# Mutating a nanobody against PTS fructose transporter subunit IIA

The nanobody covered a patch of helices, loops and a strand on bacterial PTS fructose transporter subunit IIA, where hydrophobic side chains lay beside charged ones. All structures and outcomes here were computed, and none was tested experimentally.

Target: MKIVDLLSPAAIVPNLQATNKKAALEELADAIVGVEKDLDRQEVIGVLQERERLGSTGIGEGVAIPHGKLKDIDKLLISFGRSDSGVEFDSMDGKPARLFFLLLAPEESVGVHLKTLARISKLLKNSAVRRRLLDAPNGEEIYRVIGEEEEKL

Starting nanobody: QVQLVESGGGSVQAGGSLRLSCAASGQTSSILSMGWFRQAPGKEREGVAALLLELGVAYYADSVKGRFTVSLDNAKNTVYLQMNSLKPEDTALYYCAAARGTLKRPLRPRGYDYWGQGTQVTVSA

Predicted structure:
């Protein structure tokens, strides 16, 4: 499953206002809740925070991939966020996170979400891809860049 | 609750290759990080490579970058360390370790919850 097939353009937050982990998770969760009607905002935030308690999903080089499993959904849900100023996300390299993919998976999924997480991680490991995403002028260009660079995986 | 069993150690000449395996059993669904560590006699245990299992992100000590590769076989619950271009300085007892969370410093032993008993790697000049 391609990332752009799971990501709604309406779930892209090109200018995150958050400066810390809690606020960033809330802002990204709001983007998903805004496009997927039957979600409970507090439940979404809760599963993300619960996963973060096992250790930060900020993998370094400005990238974080917060994720969690959620009851009562039947497909993977993704949002994307970018912060120009950076978010204090307790990342593994101690630096702020600037590019975010948030992923919610069905609670009963086995391994399917891991393939998508690995694909996102592989995409964002490329420094040229990160630069293109940081330099994109708006959410529409962010979506286009993701689709183009994903084809090269 | 989790058992880790290393294998694949042995003796090899400098320039050679070895592949270490770490088979995990038990409650492995709780494991989010795995690492390879080594300890030479009289020295502290040092991190060699680590893998964040969910995200597939690997970290390497500077002394092994470009020579060692860590990978995961999800179907077998096994993490591998491919060691190429081996040097006598790589001689050590190699340990597999696993953690229930992601670690800020995955190449440091602190934070790993489970440890294997180690497999010896000896590299002769």

Numbering runs sequentially along each chain, without an antibody scheme. Each variant was made from the best design so far and compared with it.

## P to L at position 106

The binder's P106, in CDR3, had no steady target contact. Changing it to L preserved predicted binding. L106 lay against the target's M92, while the binder's T102 traded a hydrogen bond to the target's G55 backbone for one to R51. These changes brought no clear advantage, and the proline stayed.

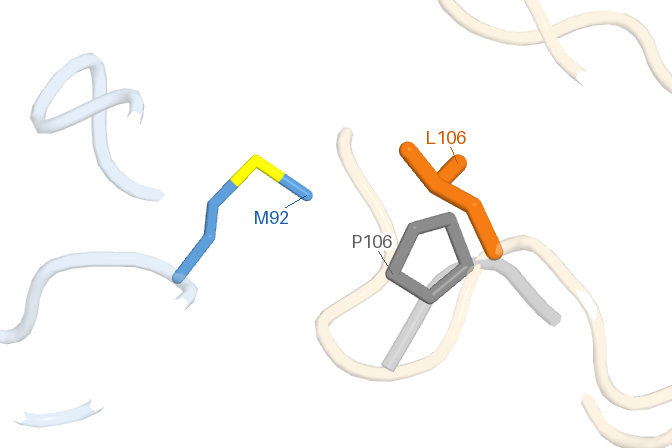
P to L at position 106 near the target's M92, with the old side chain gray, the new one orange and target residues blue. Here and below, any dashes link polar atoms that lie close in one sampled model; only those that persist from model to model count as bonds in the text.

## K to G at position 104

The binder's K104, in CDR3, rested against the target's D90 and formed a salt bridge with it. Glycine shifted predicted binding sharply for the worse. No reliable complex emerged, probably because the charge pair was gone.

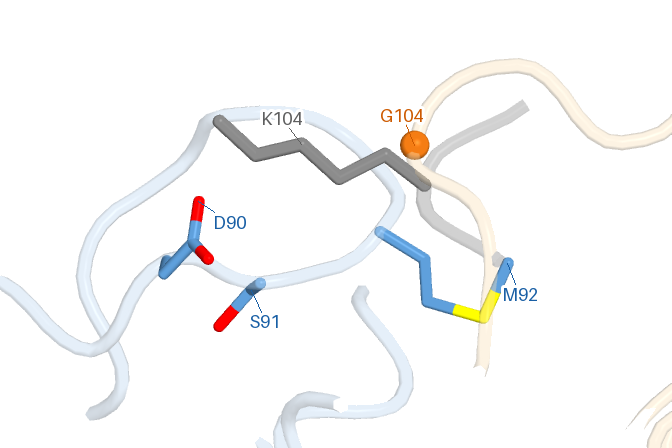
K to G at position 104, with the target's D90, S91 and M92.

## E to N at position 54

In CDR2, the binder's E54 formed a salt bridge with the target's R51, hydrogen-bonded to H67, and lay against H67 and L114. The N variant was modelled as a severely compromised binder. Its placement was uncertain, perhaps because asparagine is both shorter and uncharged.

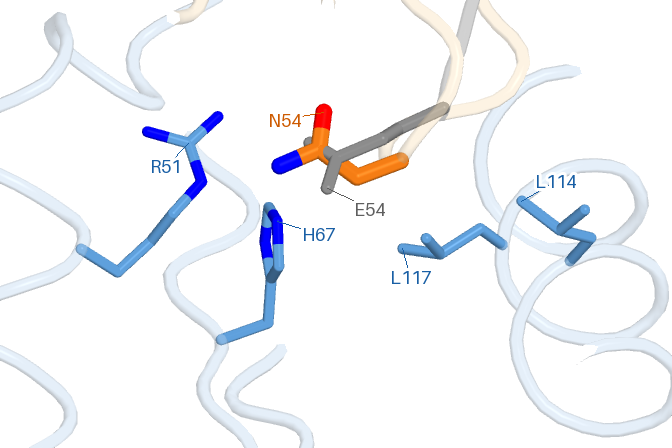
E to N at position 54, with the target's R51, H67, L114 and L117.

## G to D at position 101

The binder's G101, in CDR3, only grazed the target's L54. The D variant was predicted to bind far less avidly than the best design so far. It found no convincing position, possibly because a carboxylate is costly to bury beside leucine.

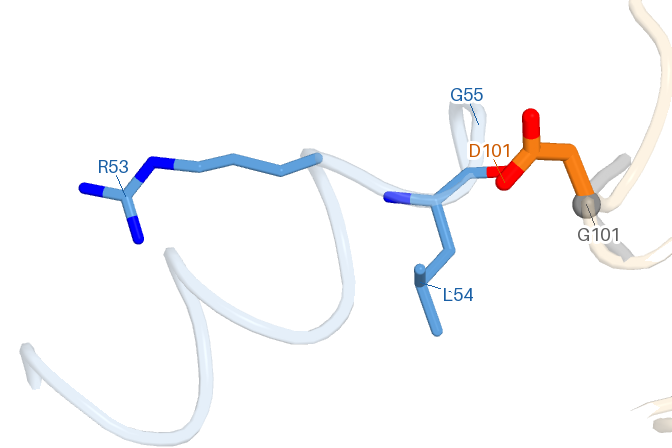
G to D at position 101, laid onto the earlier design's pose, with the target's R53, L54 and G55.

## K to L at position 104

Leucine replaced the binder lysine that paired with the target's D90. This variant was expected to bind much less strongly. As with glycine, the complex was poorly defined, suggesting that hydrophobic bulk could not replace the charge.

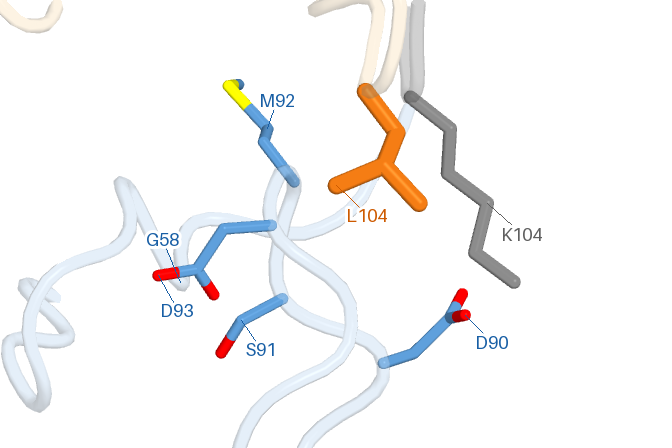
K to L at position 104, laid onto the earlier design's pose, with the target's G58, D90, S91, M92 and D93.

## E to L at position 54

The binder's E54, partner to the target's R51 and H67, became leucine. The prediction was much worse binding. No dependable arrangement appeared, plausibly because leucine's side chain can form neither a salt bridge nor a hydrogen bond.

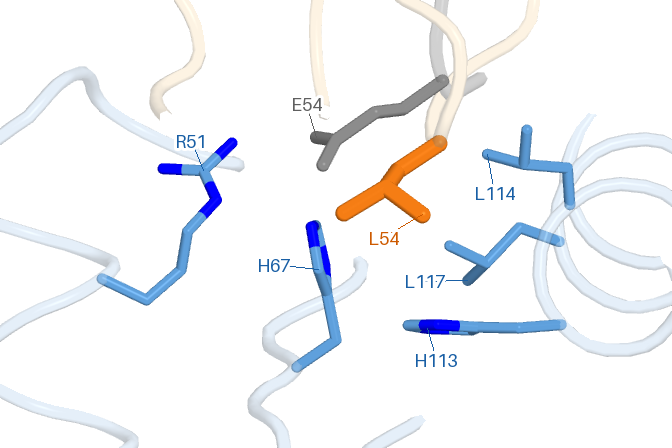
E to L at position 54, with the target's R51, H67, H113, L114 and L117.

## E to Q at position 54

Glutamine kept the shape of the binder's E54 but removed the charge facing the target's R51. The mutation greatly loosened predicted binding. The complex was again uncertain, and so close a substitution pointed to the charge itself as the requirement.

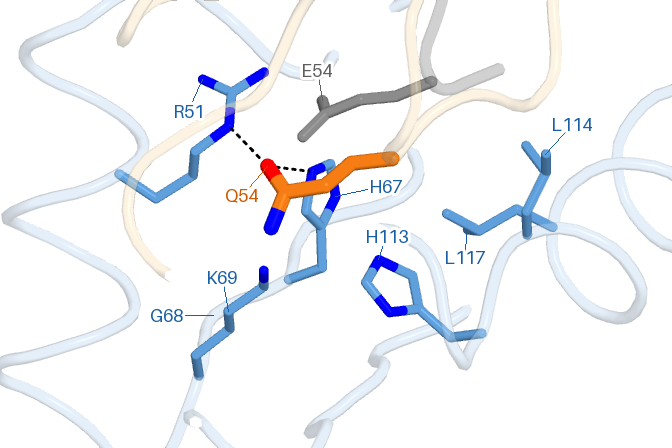
E to Q at position 54, with the target's R51, H67, G68, K69, H113, L114 and L117.

## T to L at position 102

The binder's T102, in CDR3, shared a backbone-to-backbone hydrogen bond with the target's L54, hydrogen-bonded to the G55 and S56 backbones, and touched G55 and M92. Leucine shifted predicted binding very unfavorably. No trustworthy fit emerged, and lost hydroxyl bonds, extra bulk or both may explain it.

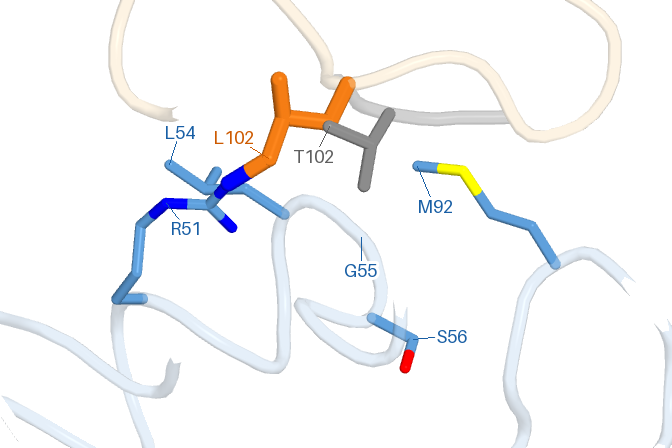
T to L at position 102, with the target's R51, L54, G55, S56 and M92.

## E to P at position 54

Proline replaced the binder glutamate that reached the target's R51 and H67. The variant behaved as a far poorer binder in the model. Its position was unresolved, consistent with losing the charge again, and the ring may also have strained CDR2.

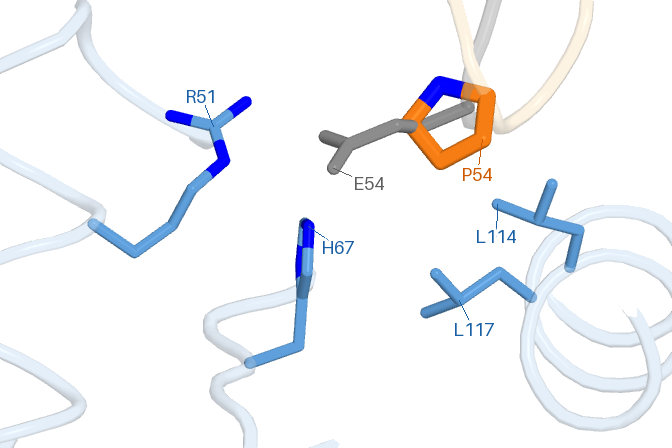
E to P at position 54, laid onto the earlier design's pose, with the target's R51, H67, L114 and L117.

## L to R at position 52

The binder's L52, in CDR2, sat against the target's M92. The R variant was predicted to bind far less avidly. It could not be placed reliably, perhaps because a long, charged side chain suited this hydrophobic contact poorly.

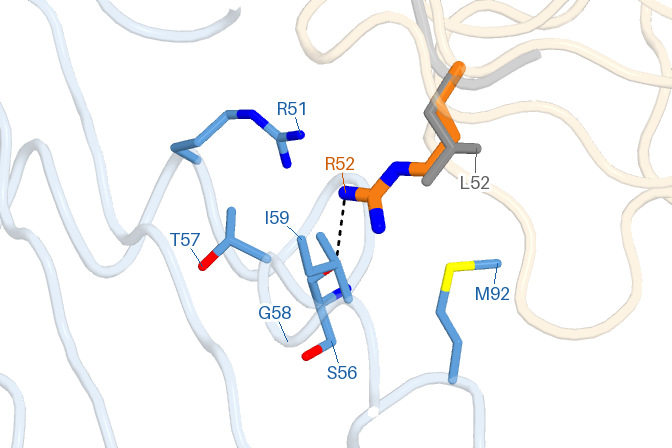
L to R at position 52, with the target's R51, S56, T57, G58, I59 and M92.

## G to L at position 56

The binder's G56, in CDR2, made no lasting target contact. The L variant was expected to bind more strongly. L56 reached the target's helical A118, probably burying additional hydrophobic surface. This became the best design so far.

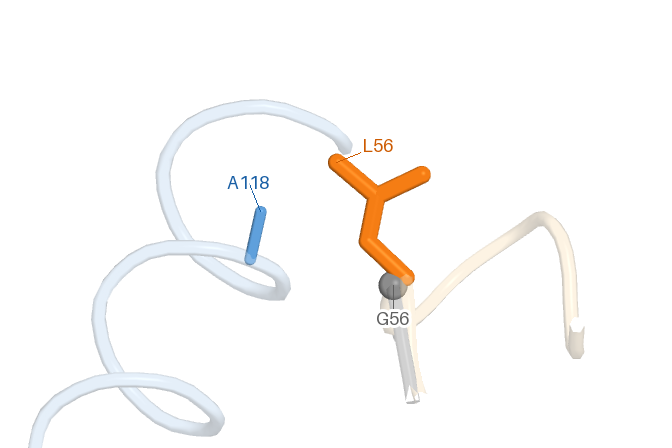
G to L at position 56, with the target's A118.

## K to N at position 104

In the design carrying L56, the binder's K104 still formed its salt bridge with the target's D90. With asparagine there, predicted binding was worse. N104 only brushed the target's D90 and M92. Like glycine and leucine, it lacked the charge and reach that D90 seemed to need, so lysine stayed.

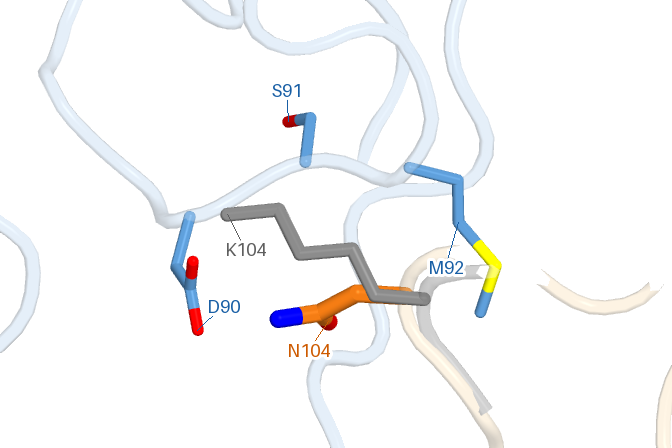
K to N at position 104, with the target's D90, S91 and M92.

## G to T at position 101

The binder's G101 still made only glancing contact with the target's L54. Threonine greatly tightened predicted binding. T101 nestled against that leucine, although the binder's Y59 lost its packing with the target's M92. A small, neutral side chain apparently filled the space without aspartate's charge penalty. The mutation was carried forward.

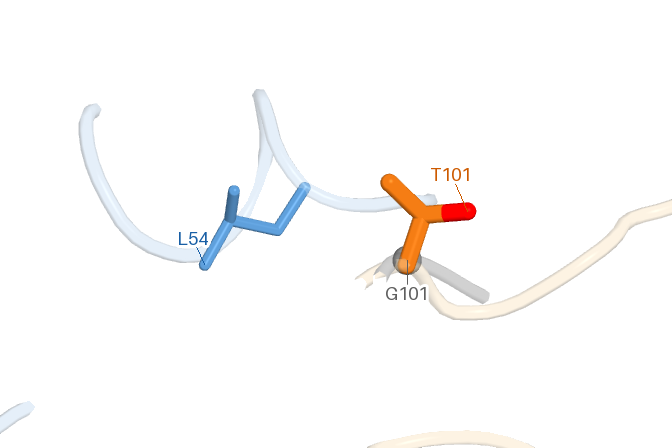
G to T at position 101, with the target's L54.

## L to F at position 55 and Y to V at position 59

Both mutations lay in CDR2. The binder's L55 touched the target's I59, I65 and L117 and made a backbone hydrogen bond to S121, while the binder's Y59 skimmed the target's I59 and M92. Together, the mutations shifted predicted binding favorably.

F55 kept the S121 bond and lay against the target's T57, I59, I65 and H67, leaving L117. The binder's V59 only grazed the target's M92. Packing was also lost between the binder's E54 and the target's H67 and L114, and between the binder's V57 and the target's I59. The aromatic ring may have filled its site better, but neither mutation was tried alone, so neither could take the credit. Both were kept.

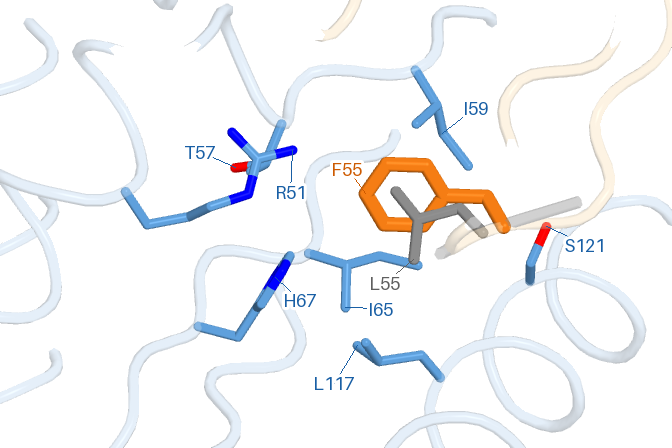
L to F at position 55, with the target's R51, T57, I59, I65, H67, L117 and S121.

## T to V at position 102

The binder's T102 now hydrogen-bonded to the target's R51, shared the backbone bond with L54 and touched G55. The V variant was modelled as a weaker binder. V102 kept the L54 and G55 contacts but lost the R51 bond, and the binder's K104 lost contact with the target's M92. Valine matches threonine's shape, so the hydroxyl, also absent from leucine, probably mattered. Threonine stayed.

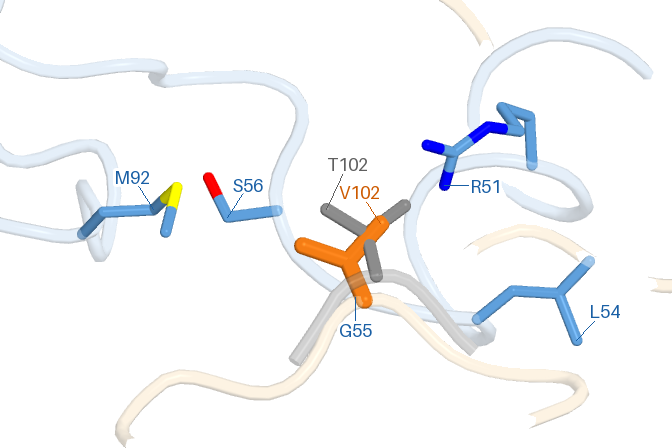
T to V at position 102, with the target's R51, L54, G55, S56 and M92.

## V to P at position 57

The binder's V57, in CDR2, lightly touched the target's I59 and S121. The P variant was predicted to bind far less avidly than the best design so far. P57 made no steady contact, and the binder's K104 shifted its packing from the target's M92 to D90. These small changes did not explain so large a loss, though proline may have distorted the loop. Valine stayed.

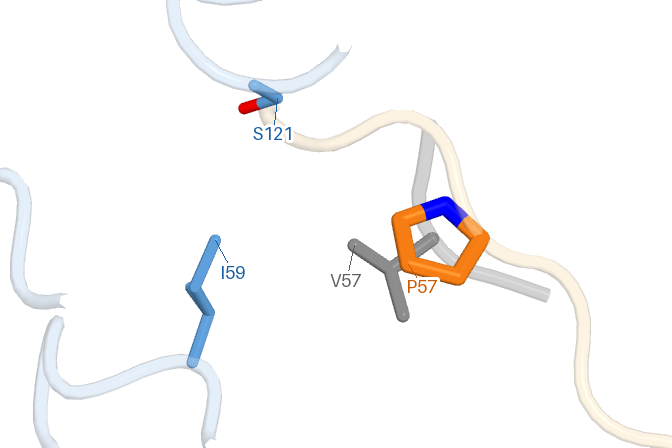
V to P at position 57, with the target's I59 and S121.

## What this target wants from a binder

The best design overall combined L to F at position 55, G to L at position 56, Y to V at position 59 and G to T at position 101. It had a confidently modelled interface and far better predicted binding than the starting nanobody.

Final nanobody: QVQLVESGGGSVQAGGSLRLSCAASGQTSSILSMGWFRQAPGKEREGVAALLLEFLVAVYADSVKGRFTVSLDNAKNTVYLQMNSLKPEDTALYYCAAARTTLKRPLRPRGYDYWGQGTQVTVSA

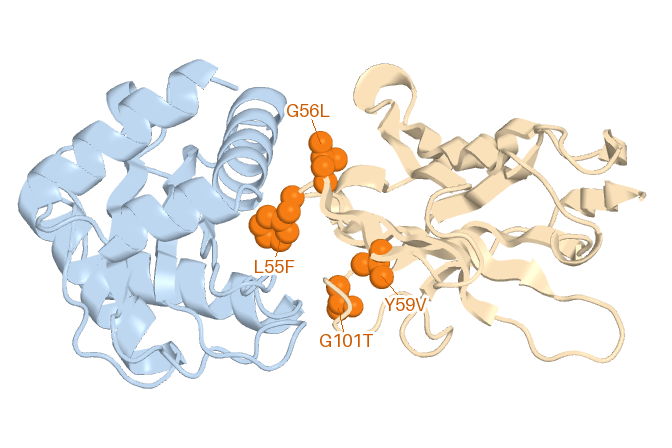
The whole final complex, with the target pale blue, the binder pale orange and side chains that differ from the start as orange spheres.

The predictions favored polar anchors on the binder: negative E54 facing the target's R51 and H67, positive K104 facing D90, and the hydroxyl of T102 near R51.

Around these, they favored close packing by uncharged side chains: the binder's T101 against the target's L54, L56 against A118, and L52 against M92. The binder's F55 suited the target's T57, I59, I65 and H67, though it was assessed only together with V59. The binder's L32 also touched the target's L54 but was never varied.

On the binder, the predictions argued against neutralizing positions 54 or 104, removing the hydroxyl at 102, introducing arginine at 52 or aspartate at 101, and placing proline at 57.